A leucine on a loop, with a methionine on one side and a glutamate on the other, was the most distinctive residue of this site on a DUF4440 domain-containing protein from Bacteroidota. Beside that loop lay a short helix and several strands bearing nonpolar side chains.

Target sequence: MSSIILNEQKILDIENQLREAMQKSDVGILDQLLHDDLLFVLSDGEVITKEMDLETHRSGNLVLEEITSSIDSVKQIGENVVVTLSSKIKGKMLEQNFEGNFRYLRVWKMFDGQLKVIAGSCVAI

Starting 92-residue minibinder: DDYDEDDESSKAKRKRIMRRIKKVLRKNWPDFMYILRNDGIDPAIDFFEDLVREELERQRRRNPDLSDEDFEIVRKEVKSLMWQLRWVFSRR

Here is the predicted structure of the unmutated complex.
């Protein structure tokens, strides 16, 4: 059985789907795009799980109003794709405005024809 | 069957407590930002955690019918909220 070859355009499309889901707090789409066992390291060193991320969106405490992203690199390693990107984020936390600039690393992996995030990190820039 | 009907009532009470907690935190937002700017995220979060502890003690006294499990669920939601704050206001 042949492996599906991933190209940069497919990765750009899935990253855009993730960004839009975060902006809309679309928990259904986030649930599809995030692997159940994913771990994510925040810029302060804290580690969060998928369920913690979904609860953030369900809660309504954090609203991501604008996410402007630029892909920095894409590397395919077998069925895994490592993406680095830079994002400018504006939003509200407990109804208070915030903004920041971040560099992300995300690892995507193919599962039964569907890409899911399995790991990631971000740092403030 | 009566077993499942209480879950929706308990959920409503937990939501009310969380709304009250968020209101307390928003009222104290200027102090949080002052501590964050001058001392960093750890003491700013400690300040908010102290406010939450005081409010949860008040809510226990005002709601003696709420179970320990209900308050454990609220505490998990507060923990999530503190992680969200760390995400937003991480140092750099």

That leucine was the target's L94, and the binder's helices 1 and 3 both touched it. Every structure and outcome here reflects a computational prediction of the interface, with nothing measured at the bench. Each trial was made on the current lead and compared with it. Mutations are always in the binder, and the residues they contact are the target's.

## Trial 1: L25Q/R91I/R92H

In helix 1, L25 rested on the target's L94, while the tail residues R91 and R92 grazed A124, and R92 also S43. The calculation disfavored this variant. Q25 still met L94, I91 reached C122 and H92 brushed F102. A polar amide may have been a poorer partner for leucine, though the tail changes could also have contributed.

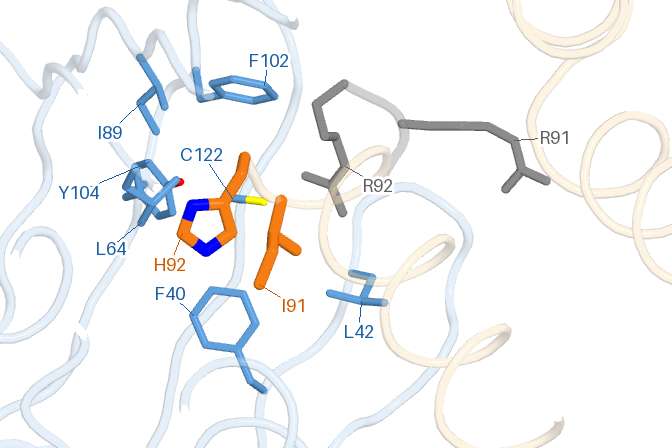
R91I/R92H near target C122 and F102, with the old binder laid onto the new pose, old side chains gray, new ones orange and target residues blue. Each close-up shows one of several predicted models, with close polar atoms joined by dashes; the description keeps to bonds found in a majority of the models.

## Trial 2: K22E/R26Y

The binder's K22 hydrogen-bonded to N61 and lay against L94, and R26 touched L94 and formed a salt bridge with E95. Replacing both was strongly disfavored, and no reliable pose emerged. Removing two positive charges and adding a negative one near the target's E95 probably made the helix a poor electrostatic match.

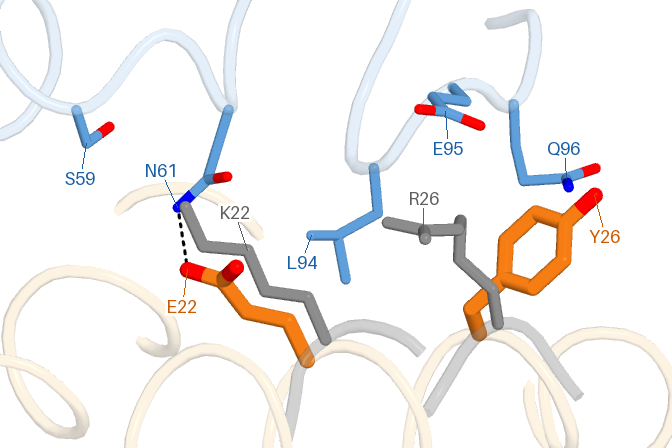
K22E/R26Y with target N61, L94 and E95.

## Trial 3: R26V/L81I

R26 was the partner of the target's E95, and L81 in helix 3 sat against N61 and L94. The calculation favored the pair, which became the current lead. V26 only skimmed L94 and Q96, I81 kept the leucine's partners, and the binder's W87 gained contact with F98. The salt bridge from position 26 was evidently dispensable. Subtly better seating of helix 3 might explain the gain, but neither mutation was tested alone.

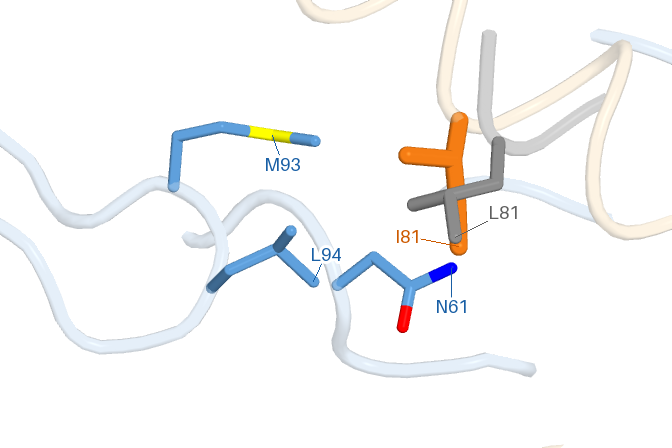
L81I with target N61, M93 and L94.

## Trial 4: K22R/I81S/S90V

K22 and I81 both engaged the target's N61 and L94, whereas S90 lay loosely near S43, D44 and A124. This combination was heavily disfavored and could not be docked with confidence. Arginine preserved the charge at 22, so the likelier culprit was serine at 81, too small and polar to replace isoleucine's packing.

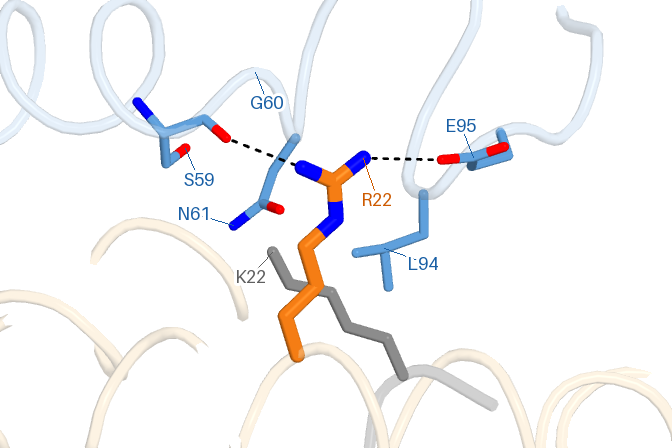
K22R with target N61, L94 and E95.

## Trial 5: W87I/R92L

The binder's W87 nestled among L42, L62, L64, I89, F98, F102 and C122, while R92 just reached A124 and I125. The result was disfavored by the calculation. The pose shifted, I87 touched only L42 and I48, and L92 found no steady partner. The binder's F89 picked up F98, but its Q84 lost a hydrogen bond to T56. Isoleucine was presumably too small for the hydrophobic pocket that the indole ring had filled.

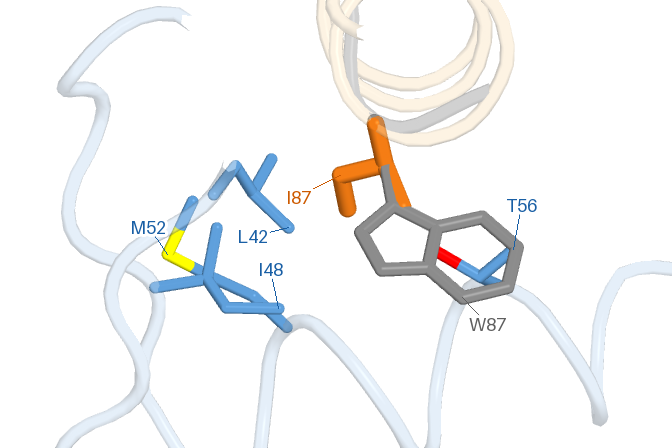
W87I with target L42, I48, M52 and T56, the old binder laid onto the new pose.

## Trial 6: Q84E/V88F

In helix 3, Q84 hydrogen-bonded to T56 and leaned on L62 and M93, and V88 touched F98. The calculation came down hard against the variant, leaving its placement uncertain. Glutamate would put a charge against nonpolar neighbors, and phenylalanine might crowd a space suited to valine. Either could have been responsible.

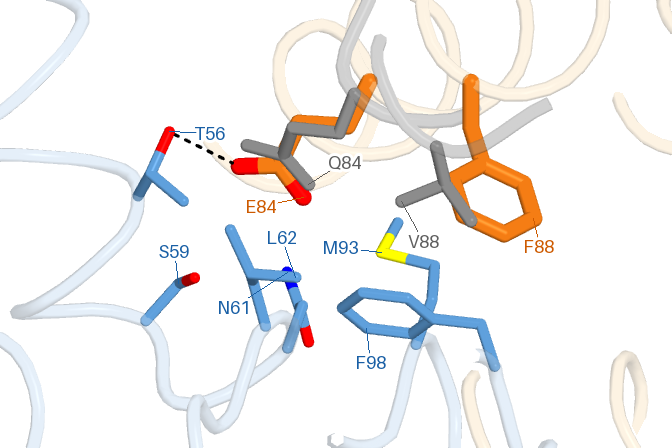
Q84E/V88F with target T56, L62, M93 and F98.

## Trial 7: V26Y/W29Q

V26 had only glancing contact with the target's L94 and Q96, whereas W29 lay against both. These mutations were disfavored by a wide margin. Y26 touched E95, Q29 retained only Q96, and the binder's W87 lost C122. Giving up nonpolar cover over L94 was a plausible cost.

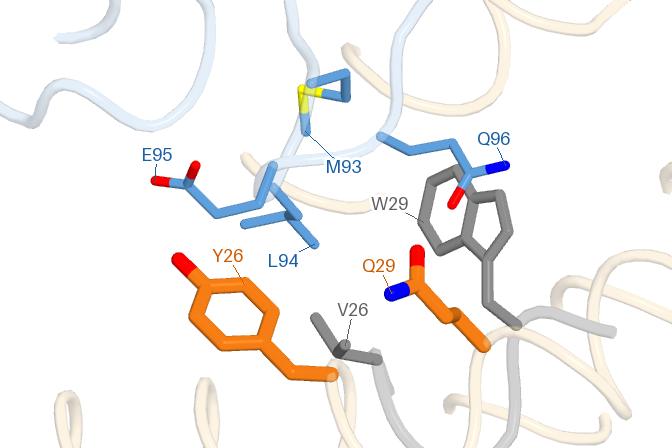
V26Y/W29Q with target L94, E95 and Q96.

## Trial 8: V26L/W29V/W83L

Besides V26 and W29 at the L94 loop, this trial changed W83, which covered the target's L42, I48 and M52. It was strongly disfavored. L26 met L94 and E95, V29 reached only Q96, and L83 touched L42 and E46. The binder's L85 gained L94, the hydrogen bond to T56 passed from Q84 to S80, and W87 lost F98. Valine may have been too short at 29, with the rearranged contacts of helix 3 adding to the penalty.

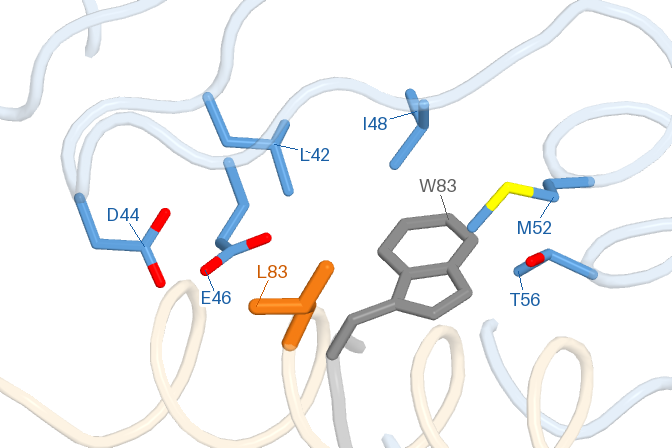
W83L with target L42, E46, I48 and M52.

## Trial 9: L25K/V88K

L25 rested on the target's L94 and V88 on F98. The calculation sharply disfavored the two lysines and gave no trustworthy pose. Both mutations put a charge where a nonpolar side chain had met a nonpolar partner, which likely carried a cost for shedding water.

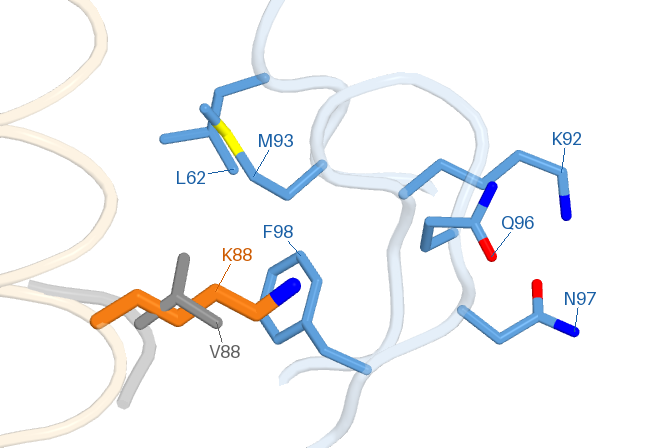
V88K near target M93 and F98, with the variant laid onto the earlier design's pose.

## Trial 10: K22A/I81L/R86P

K22 and I81 shared the target's N61 and L94, and R86 lay against D44. Again the variant was heavily disfavored, without a dependable binding mode. Alanine could not supply lysine's hydrogen bond, and proline probably distorted helix 3 right before W87. Any effect of the milder I81L was obscured.

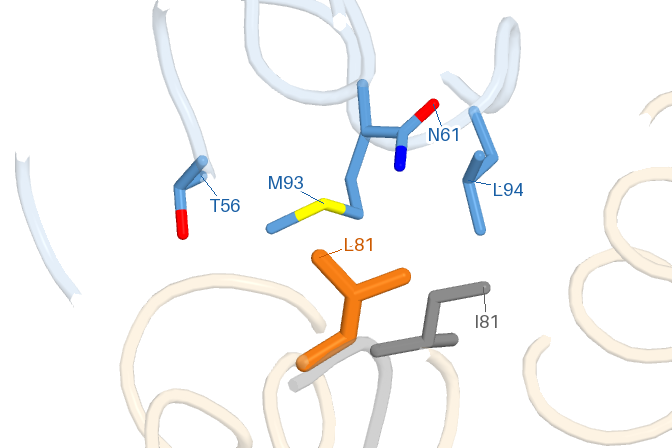
I81L with target N61, M93 and L94.

## Trial 11: K22R/L25R/V26T

All three original residues faced the target's L94, V26 only lightly, and K22 also bonded to N61. The set was disfavored by a large margin, and its pose remained unresolved. As with glutamine and lysine earlier, arginine at 25 may have been too polar a neighbor for L94, though that position was never changed alone.

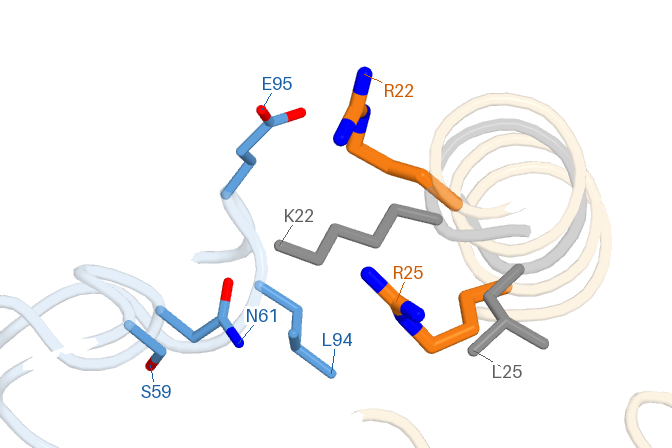
K22R/L25R with target N61, L94 and E95.

## Trial 12: W29N/V88F/R92I

W29 covered the target's L94 and Q96, V88 met F98, and R92 skimmed A124 and I125. The calculation strongly disfavored this trio. In a shifted pose, N29 hydrogen-bonded to the L94 backbone, F88 touched L62, M93 and F98, and I92 met F102. Helix 1 gained contacts, but the binder's W83 lost L42, Q84 lost its bond to T56, and W87 lost L64. The bulkier F88 may have pushed helix 3 out of its seat.

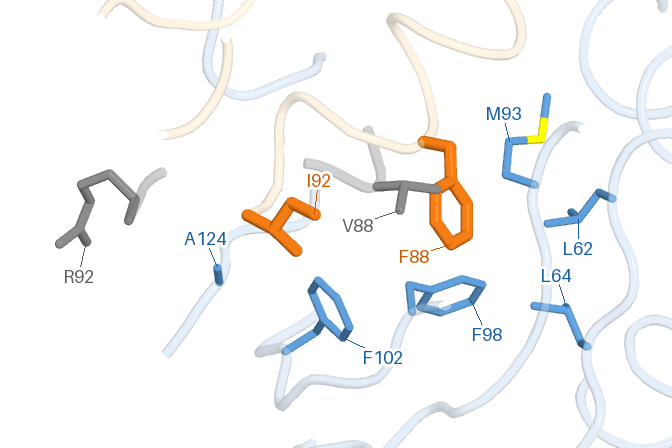
V88F/R92I with target L62, M93, F98 and F102.

## Trial 13: K22R/E77R/W83I

K22 bonded to the target's N61 and touched L94, E77 had no steady partner, and W83 covered L42, I48 and M52. This variant was favored by the calculation and became the current lead. R77 formed a salt bridge with E55, I83 sat against E46 and I48, and R22 only brushed S59, N61, L94 and E95. The binder's V26 settled onto L94. Turning a like charge into an opposite one near E55 was an appealing explanation, although no variant isolated it.

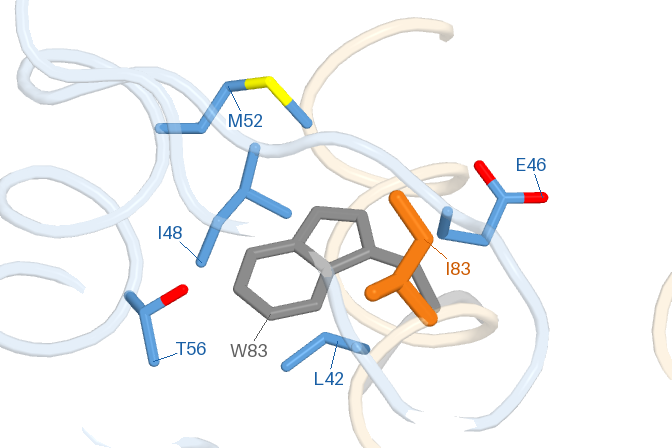
W83I with target L42, E46, I48 and M52.

## Trial 14: W29Y/R86E/S90V

W29 lay on the target's L94 and Q96, R86 lay on D44, and S90 grazed S43, F102 and A124. The calculation disfavored the change. Y29 kept both partners, V90 made only faint contacts and the binder's L85 gained L94, but E86 now sat close to D44. Repulsion between those carboxylates was the most evident liability.

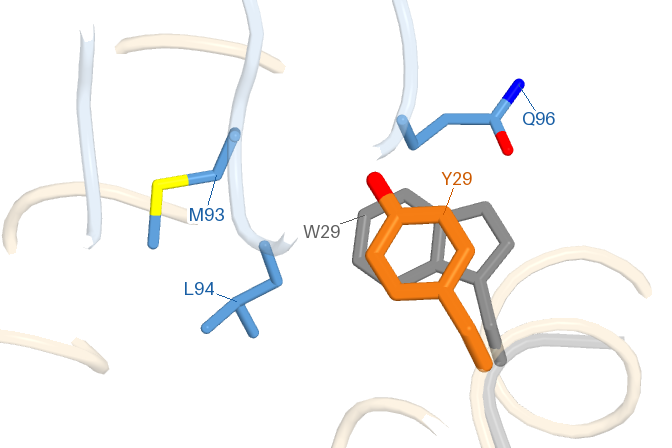
W29Y with target M93, L94 and Q96.

## Trial 15: S90M/R91Y

In the binder's tail, both S90 and R91 lightly touched A124, with S90 also near S43 and F102. The pair was strongly disfavored. M90 spread across S43, F102, C122, V123 and A124, while Y91 had no stable contact. Meanwhile the binder's W87 lost C122 and V26 lost L94. Methionine may have competed with W87 for the pocket's edge, so its extra contact came at a price.

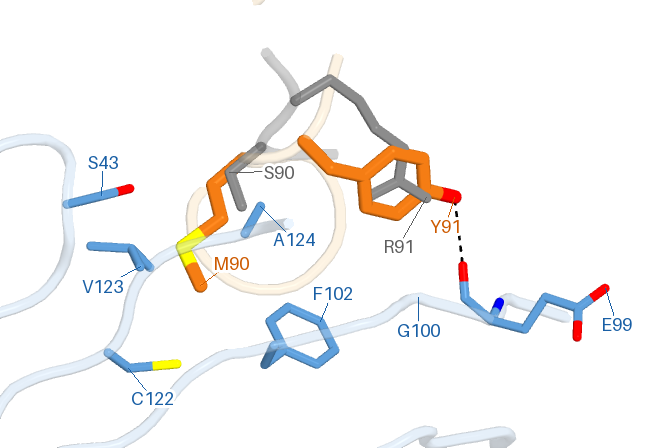
S90M/R91Y with target S43, F102, C122 and A124.

## Trial 16: W29M/S80L

W29 covered the target's L94 and Q96, and S80 scarcely reached M52. The calculation favored these mutations, and they were carried into the current lead. M29 kept both partners, and L80 packed against M52 and E55. Elsewhere in the binder, V26 gained E95, M33 gained Q96 and F89 gained M93. Leucine probably filled unused space beside the target's helix, while flexible methionine may have let the loop fit more closely. Their shares could not be separated.

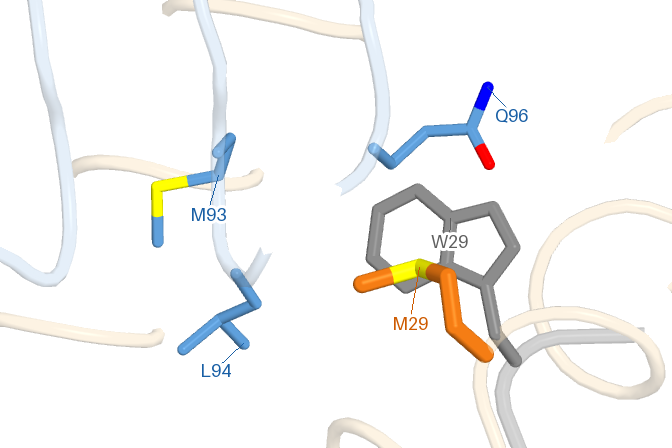
W29M with target M93, L94 and Q96.

## Trial 17: F48Y/L80E/I81L

The binder's F48, in helix 2, grazed L94, while L80 touched M52 and E55 and I81 touched N61. This variant was disfavored by the calculation. Y48 remained peripheral and L81 added M93, but E80 kept only M52. An acidic side chain was probably a poor substitute for leucine so near the target's E55.

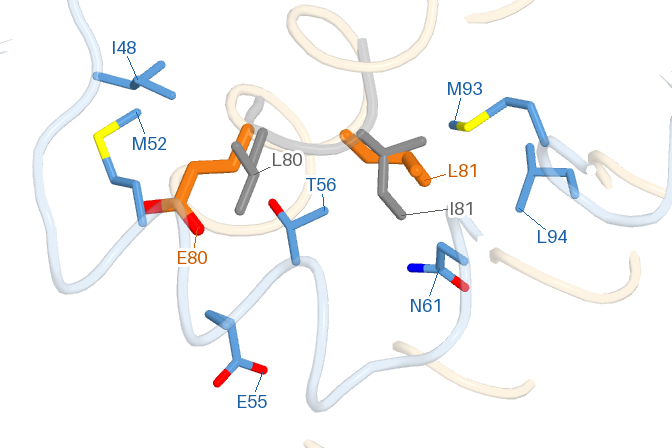
L80E/I81L with target M52, E55, N61 and M93.

## Trial 18: R22Y/I81K

By now R22 hydrogen-bonded to the target's N61 and formed a salt bridge with E95, and I81 leaned on N61. The calculation disfavored the replacements by a wide margin. Y22 touched N61 but made neither polar interaction, and K81 lay against M93 and L94. Losing those interactions and placing a charge beside nonpolar residues were both likely costs.

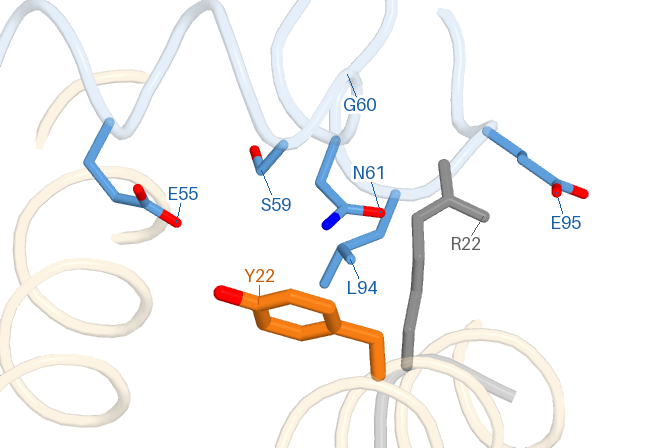
R22Y with target N61, L94 and E95.

## The overall best design

The design from trial 16 was the best, with a confidently predicted interface, and the calculation favored it far above the start. It carried K22R/R26V/W29M/E77R/S80L/L81I/W83I.

Final sequence: DDYDEDDESSKAKRKRIMRRIRKVLVKNMPDFMYILRNDGIDPAIDFFEDLVREELERQRRRNPDLSDEDFEIVRKRVKLIMIQLRWVFSRR

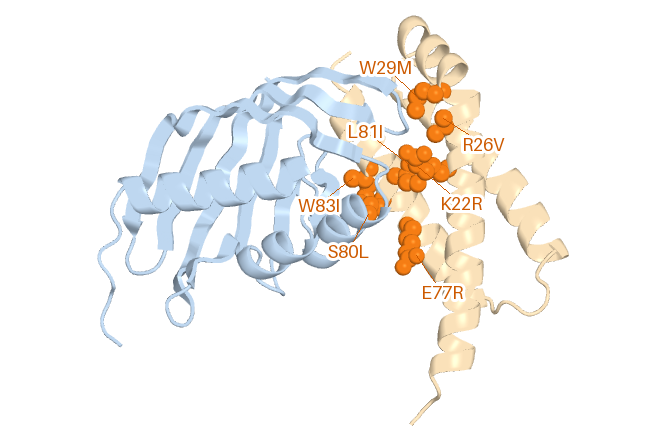
The final complex, with the target pale blue, the binder pale orange and the side chains that differ from the start shown as orange spheres.

## What this target wants from a binder

Most mutations came in groups, so these preferences are inferences. On the binder's helix 3, the predictions favored keeping a large aromatic, W87, in the pocket formed by the target's L42, L62, L64, I89, F102 and C122. Around it they favored neutral Q84 by T56, compact V88 against M93 and F98, and leucine at 80 against M52. Isoleucine suited positions 81 and 83, and the binder's L85 and F89 added cover over M93.

On helix 1, the predictions favored nonpolar side chains around the target's L94: leucine at 25, valine at 26 and a long residue such as methionine at 29. At the rim they favored positive charge, with the binder's R22 near N61 and E95 and its R77 opposite E55.

The predictions argued against acidic residues near the target's D44, E55 or E95, polar or charged residues at binder positions 25, 81 and 88, and proline in helix 3. They also argued against extra bulk at 88 or 90, where new contacts came with a loss of packing around W87.